# Redesigning a minibinder against a bacterial universal stress protein

A phenylalanine juts from a helix of this bacterial universal stress protein, beside a strand whose edge offers backbone hydrogen bonds. That helix and strand formed the core of the site for a 63-residue minibinder. All structures and changes in binding described here were computed, and none was checked by experiment.

Target sequence: MHDVRHILVPVDLQQHTERLVEFALRIADKLGAQVTIAHVVEEVEYRSDYDSASFEEFEARIRAEAERKMAAVLKQCPRSSPQCTGTLLFGRAADCIVAFARDNAVDMIIMATHGAKGIEKILLGSVADRVLKRAHCPTLVFNPYRGEQGYQVTLNPENSR

Starting binder: MSGEFESARELLERLKAALASMSRYRVRKTYEREDGDRLYVRLTAEDLEEDILVAIVKVIERE

Co-folded model of the target and the binder:
Amino acid sequence: MHDVRHILVPVDLQQHTERLVEFALRIADKLGAQVTIAHVVEEVEYRSDYDSASFEEFEARIRAEAERKMAAVLKQCPRSSPQCTGTLLFGRAADCIVAFARDNAVDMIIMATHGAKGIEKILLGSVADRVLKRAHCPTLVFNPYRGEQGYQVTLNPENSR
Amino acid sequence: MSGEFESARELLERLKAALASMSRYRVRKTYEREDGDRLYVRLTAEDLEEDILVAIVKVIERE
């Protein structure tokens, strides 16, 4: 039997992060697992229109904002169990998630169906799709809306039909 | 390959039980497909068509 002792929760630190983390913590508690909440700070395509000092300031602001948002998310972590920590990763999201899971003995990944675009219906985003296909461990993809928007089909996130 | 997925199906049942103990995640398995070293399962809440997609990799016991 495969024991689940370590759950990785990739988050985008957006509006639905709290619900994803709440869901994952409840699963971890039932399974007796610790939790690592991870956010990948993705490479931003940068044009050479700016000098390197301006780019360094921009990157520093991005990292500082991610750190603040991660600290806010970690306030959801219980004081005793399940154990819950956070980390920032840097690079391409799916690659970082799969590599972290392999390198840190992660037994399960729990992640959201889509990223920060605020999609009102369930869509499997490209990061989740790649993780599902590549991860060495079980991966659960969760919709953080919890069905609260029963009429999400009335909005289309792509500007045409 | 059925023996290789027995641990994956056991994990799936543990996940379904955990989800059932949570107020909003009454789930049913609506699809299951073995594909290579992966077991793909869609779990659906009754009041939503698709709620949770699970991919469970073939679990190899390590000791």
């Amino acid at each position: 039997m495969h024991d689940v002792r370590h759950i990785l929760v990739p988050v985008d630190l957006q509006q639905h992060t709290e619900r994803l983390v709440e869901f994952a913590l409840r699963i971890a508690d039932k399974l007796g697992a610790q939790v690592t909440i991870a956010h990948v700070v993705e490479e931003v395509e940068y044009r050479s229109d700016y000098d390197s000092a301006s780019f360094e300031e921009f990157e520093a602001r991005i990292r500082a904002e991610a750190e603040r948002k991660m600290a806010a998310v970690l306030k959801q972590c219980p004081r005793s169990s399940p154990q819950c920590t956070g980390t920032l990763l840097f690079g391409r999201a799916a690659d970082c998630i799969v590599a972290f899971a392999r390198d840190n003995a992660v037994d399960m990944i729990i992640m959201a169906t889509h990223g920060a675009k605020g999609i009102e219906k369930i869509l499997l985003g490209s990061v989740a799709d790649r993780v599902l296909k590549r991860a060495h461990c079980p991966t659960l993809v969760f919709n953080p809306y919890r069905g609260e928007q029963g009429y999400q089909v009335t909005l289309n996130p792509e500007n045409s039909r | 390959m059925s023996g290789e997925f027995e641990s994956a199906r056991e994990l799936l049942e543990r996940l379904k039980a955990a989800l059932a103990s949570m107020s909003r995640y009454r789930v049913r398995k609506t699809y299951e497909r073995e594909d290579g070293d992966r077991l793909y399962v869609r779990l659906t809440a009754e009041d939503l068509e698709e709620d949770i997609l699970v991919a469970i990799v073939k679990v190899i016991e390590r000791e």

At the start, the binder's first helix lay across target F23, I27, L31 and M108, while its third strand paired with target T139 and V141. Each step made replacements in the best design so far, and every replaced residue is the binder's.

## Step 1: L15Q, L19I and R38F

L15 touched target M108, L19 touched target F23 and I27, and R38 hydrogen-bonded to the target backbone at L132, K133 and A135. The variant's predicted affinity trailed far behind the starting design's.

The model could not place it reliably. Glutamine may have disrupted a greasy contact, and phenylalanine cannot make arginine's hydrogen bonds, but the effects could not be separated.

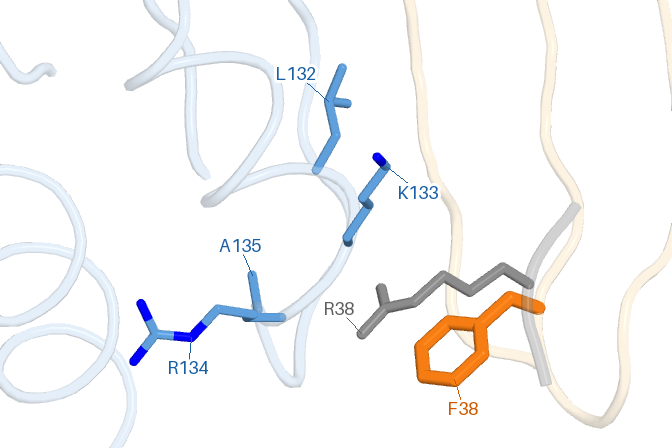
R38F on the earlier pose near target L132, K133, R134 and A135, with the old side chain gray, the new one orange and target residues blue. Throughout, dashed lines are the polar contacts of just the one model drawn; the text follows the consensus of the predictions, so the two can differ.

## Step 2: E50L, L53Y and A55P

E50 had no lasting contact. L53 touched target L124 and paired with V141, while A55 touched target L132 and paired with T139. Per the model, binding moved upward, and all three replacements were carried forward.

L50 now nestled among target F23, L140 and F142, Y53 lay against target L132 and V141, and P55 met target H136 to P138. The strand slid, so that Y53 paired with target T139 and binder E49 with target N143. Filling a hydrophobic patch and changing the strand register both plausibly helped, though no single replacement can take the credit.

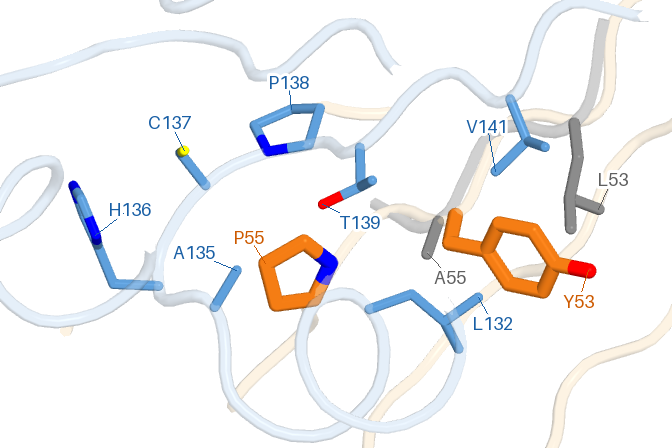
L53Y and A55P near target L132, H136 to T139 and V141, with the old binder laid onto the new pose.

## Step 3: S7E

S7, in the first helix, made no consistent target contact. The S7E variant's predicted affinity sank far below the best design so far.

E7 only grazed target H2, while hydrogen bonds from binder A45 to target R146 and binder E49 to target N143 disappeared. The local contacts did not explain those distant losses.

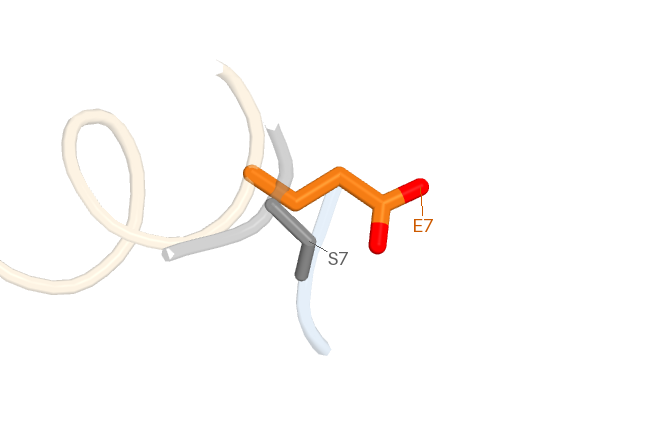
S7E, with no target residue close enough to be drawn.

## Step 4: D47S

D47, in the loop before the third strand, brushed target R146 and G147. Serine was predicted to make the binder bind much worse.

S47 remained peripheral, but the pose shifted and the same A45 and E49 hydrogen bonds went. Aspartate may have steadied the loop or complemented the charge of target R146.

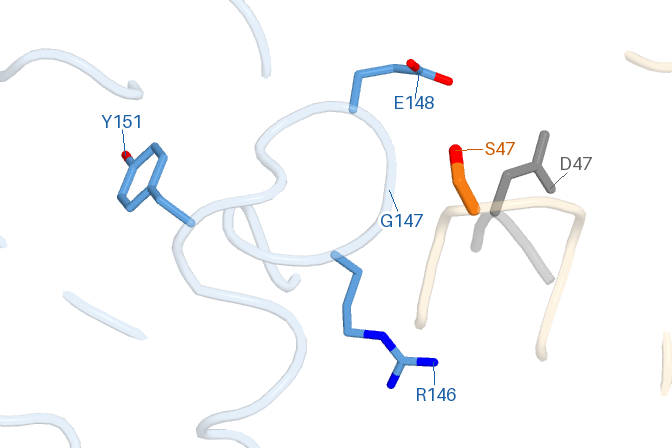
D47S near target R146, G147, E148 and Y151.

## Step 5: D51I

D51 paired with target V141 through its backbone. Basically, D51I pushed modelled binding sharply downward.

I51 kept that pairing and reached target I122, but the binder moved, losing hydrogen bonds from R38 to target L132 and from E49 to target N143. The extra hydrophobic contact apparently did not compensate.

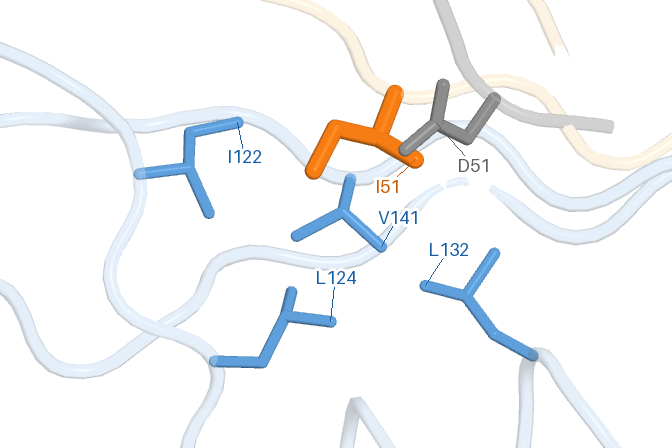
D51I near target I122, L124, L132 and V141.

## Step 6: L11M

L11, in the first helix, rested against target M108 and P138. Upon L11M, the complex was predicted to form less readily.

M11 kept target P138 but traded M108 for V4. Although contacts appeared elsewhere, including a salt bridge from binder R14 to target D3, branched leucine probably fitted this spot better than flexible methionine.

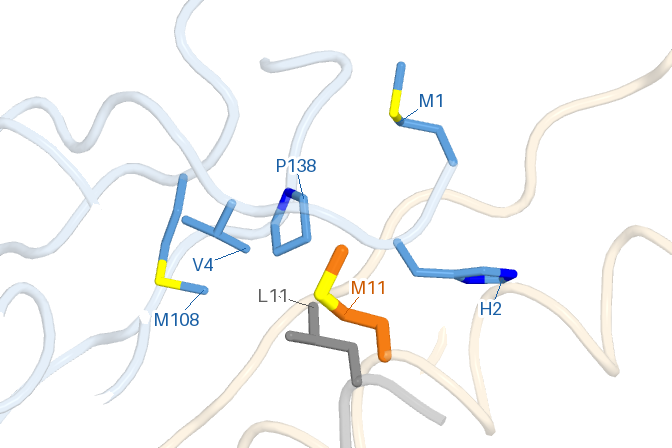
L11M near target M1, H2, V4, M108 and P138.

## Step 7: R14I, L48Y and L50F

R14 touched target L31, L48 and L50 both touched target F23 and F142, and L50 also reached L140. The computed affinity of this trio fell well short of the best design so far.

I14 still met target L31. In a shifted pose, Y48 hydrogen-bonded to target R26 but left F23, and F50 left target F142. The aromatic rings may have been too bulky for the patch, though R14I could also have contributed.

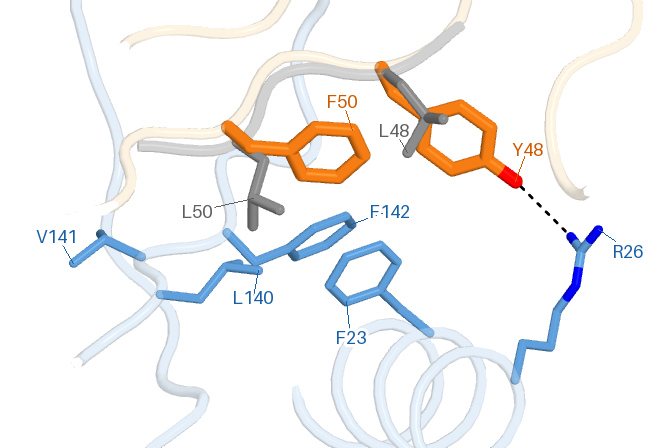
L50F and L48Y near target F23, R26 and L140 to F142, with the old binder laid onto the new pose.

## Step 8: P55N

P55 sat against target H136, C137 and P138. With asparagine there, modelled binding moved downward.

N55 merely skimmed target L132, A135 and P138, and as the pose shifted, binder L48 lost target F23. Proline's rigid, nonpolar ring likely suited this loop better than a polar amide.

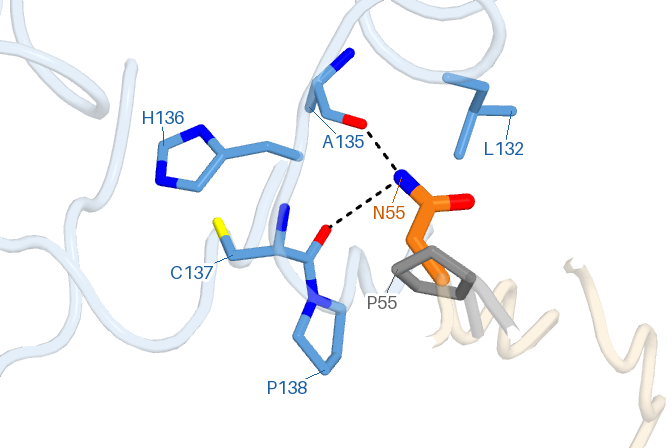
P55N near target L132 and A135 to P138.

## Step 9: I52S

I52, in the third strand, leaned on target L140. The I52S variant's expected affinity dropped far below the best design so far.

No trustworthy pose emerged. Serine is small, polar and less inclined to form strands, so it probably cost both packing and strand stability.

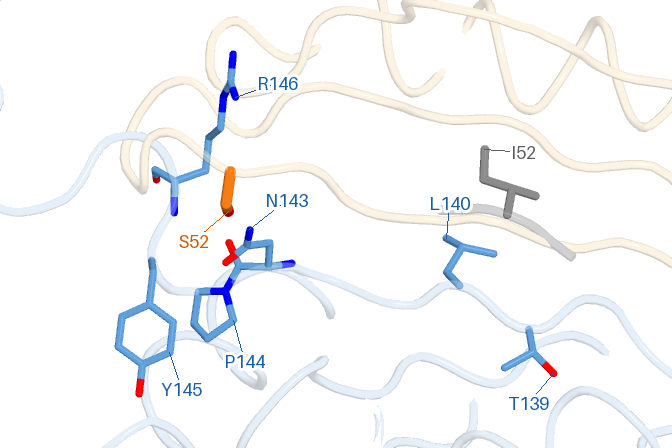
I52S on the earlier pose near target T139, L140 and N143 to R146.

## Step 10: R38S, L48I and L50K

R38 hydrogen-bonded to the backbone of target L132, while L48 and L50 covered target F23 and F142. Together, the replacements were predicted to make the binder bind far worse.

It adopted a different pose, in which none of the new residues held a contact. Lysine in a hydrophobic patch was a likely culprit, but was not tested alone.

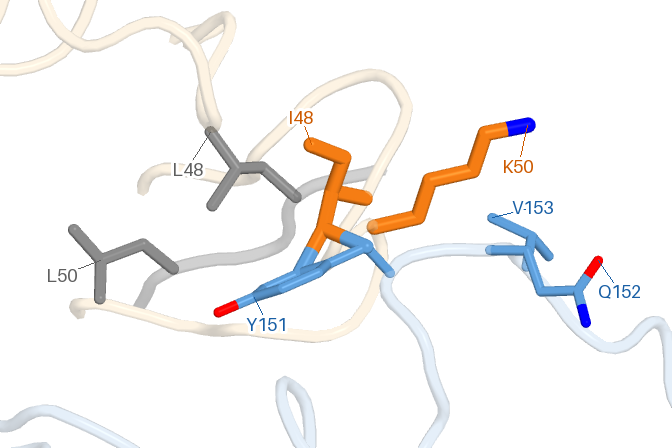
L50K and L48I near target Y151, Q152 and V153, with the old binder laid onto the new pose.

## Step 11: E46Q, D47P and E49K

E46 and D47 lay lightly against target R146 and G147. E49 hydrogen-bonded to target N143 and formed a salt bridge with R146. This set drove computed binding steeply downward.

The binder docked differently, with Q46 and P47 out of contact and K49 backbone-bonded to target G147. Removing three acids and adding a lysine near an arginine probably spoiled the charge match, and proline may have bent the loop.

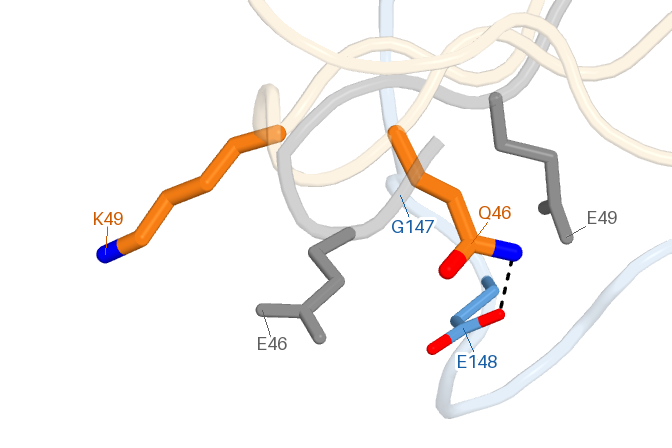
E49K and E46Q near target G147 and E148, with the old binder laid onto the new pose.

## Step 12: D47Q

D47 had only glancing contact with target R146 and G147. After D47Q, the modelled complex formed far less readily.

Q47 also skimmed target R19 and Y151, without gaining a firm hold. Since both a smaller and a longer neutral residue had lost ground, aspartate's charge or loop geometry seemed to matter.

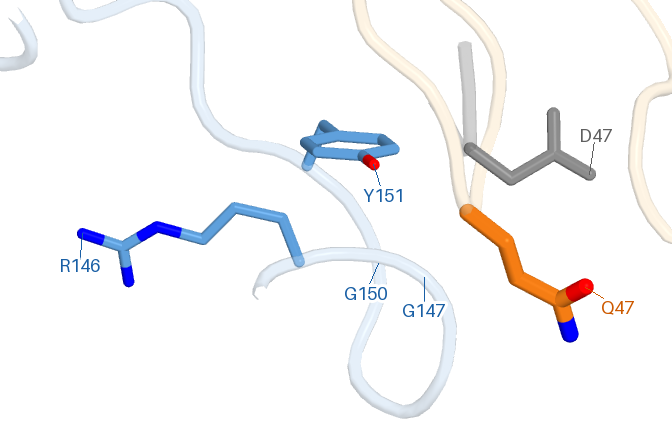
D47Q near target R146, G147, G150 and Y151.

## Step 13: R14N, L48I and E49P

R14 touched target L31, L48 touched target F23 and F142, and E49 engaged target N143 and R146. The resulting predicted affinity lagged far behind the best design so far.

N14 and I48 lost their contacts, P49 bonded to target G147 instead, and binder D51 no longer paired with target V141. Proline lacks a backbone NH and may have broken the strand pairing, though its effect was not isolated.

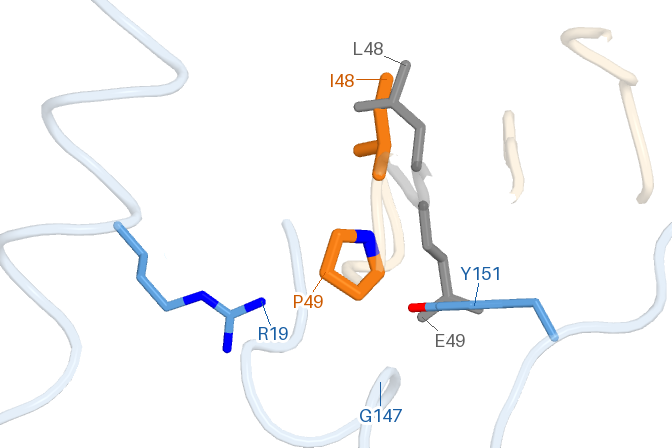
E49P and L48I near target R19, G147 and Y151, with the old binder laid onto the new pose.

## Step 14: G3L

G3, near the binder's N-terminus, had no stable target contact. Per the model, G3L moved binding upward, and it was carried forward.

L3 settled against target H2 and P138. Binder M1 gained a backbone hydrogen bond with target H136, and binder S7 gained one to the backbone of target M1. Leucine likely anchored a loose end and extended the interface.

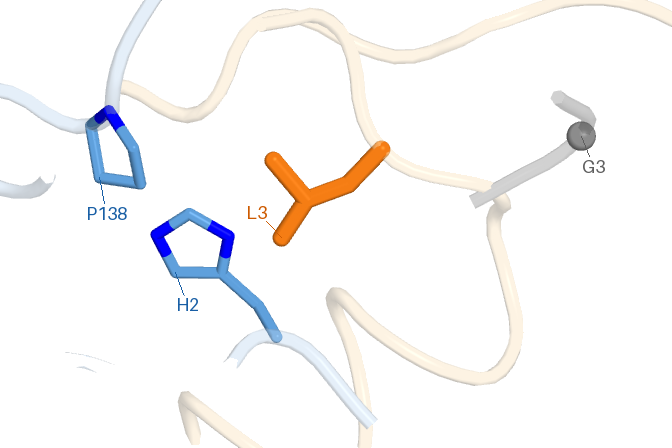
G3L near target H2 and P138, with the old binder laid onto the new pose.

## Step 15: E46Y

E46 sat at the fringe of target R146 and G147. The E46Y variant's predicted affinity plunged below the best design so far.

The model found no dependable pose. Losing an acid near target R146 may have mattered, but such light contacts did not explain so large a drop.

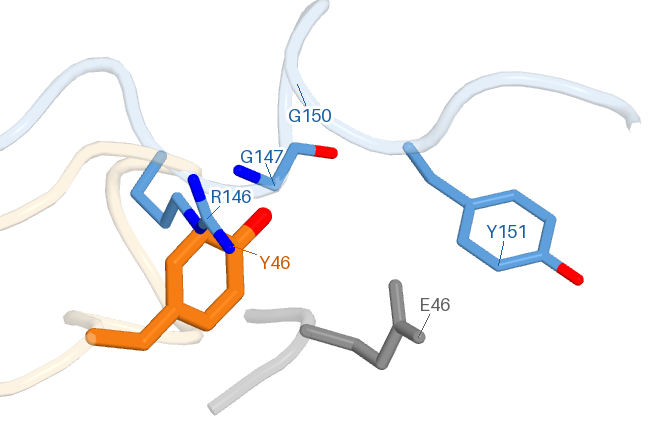
E46Y on the earlier pose near target R146, G147, G150 and Y151.

## Step 16: Y53V

Y53 touched target L132 and V141 and paired with T139. Valine was predicted to make the binder bind about the same, and Y53 stayed.

V53 lost target V141 but kept L132 and the backbone pairing, suggesting that the aromatic ring was dispensable.

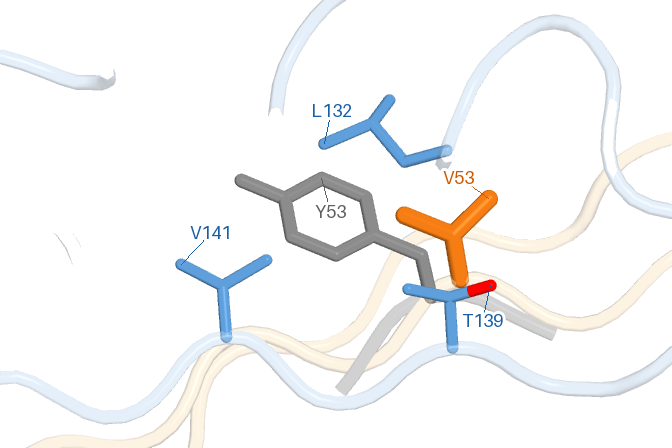
Y53V near target L132, T139 and V141.

## Step 17: M22I, E49R and D51I

M22 touched target F23, R26 and I27, E49 formed the salt bridge with target R146, and D51 paired with target V141. The combination pushed predicted binding far downward.

I22 traded target F23 for K30, I51 kept its pairing, and R49 put a positive charge beside target R146. Repulsion was a plausible cause, but D51I had already hurt on its own.

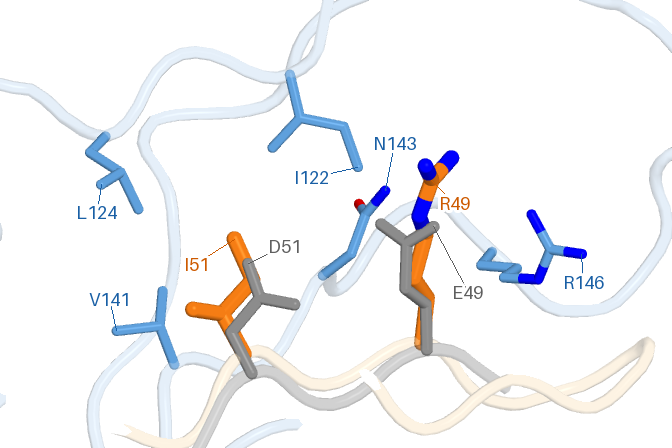
E49R and D51I near target I122, L124, V141, N143 and R146.

## Step 18: M22I

M22 lay across target F23, R26 and I27. Upon M22I alone, the modelled complex formed about as readily, and M22 stayed.

I22 lost target F23, kept R26 and I27, and added a backbone hydrogen bond to R26. This tolerance pointed to E49R, D51I or both as the previous step's problem.

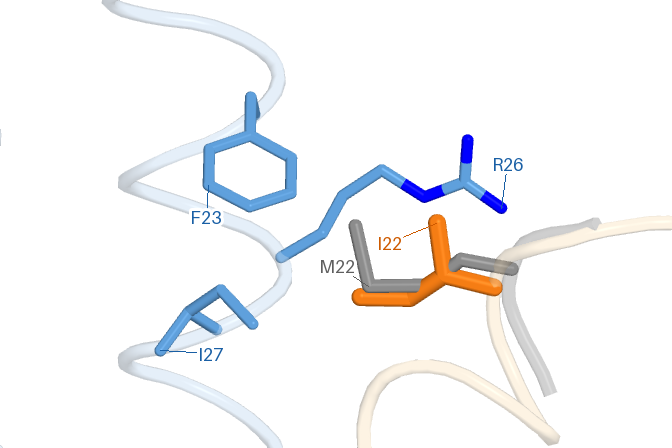
M22I near target F23, R26 and I27.

## What this target wants from a binder

The best design overall carried G3L, E50L, L53Y and A55P. It was predicted to bind far better than the start, with a confidently modelled interface.

Final binder: MSLEFESARELLERLKAALASMSRYRVRKTYEREDGDRLYVRLTAEDLELDIYVPIVKVIERE

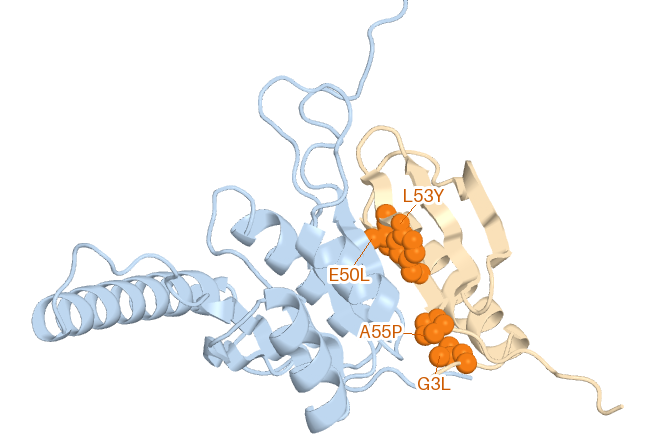
The final complex, with the target pale blue, the binder pale orange and side chains that differ from the start as orange spheres.

The predictions favored a binder strand whose positions 49, 51 and 53 paired with target N143, V141 and T139. Its hydrophobic side chains, L48, L50 and I52, covered the patch of target F23, L140 and F142. Around target P138, the model preferred leucine at binder positions 3 and 11 and proline at 55. Binder L15 and L19 added helix packing and R38 bonded to the target backbone, though none was tested alone. Positions 22 and 53 each accepted another hydrophobic residue.

Near target R146, the predictions favored keeping binder E46, D47 and E49 acidic, even where contact looked slight. They disfavored S7E, D51I, and polar residues at 52 or 55. With less certainty, because the changes came in groups, they also argued against aromatics at 48 and 50, lysine at 50, and a positive charge or proline at 49.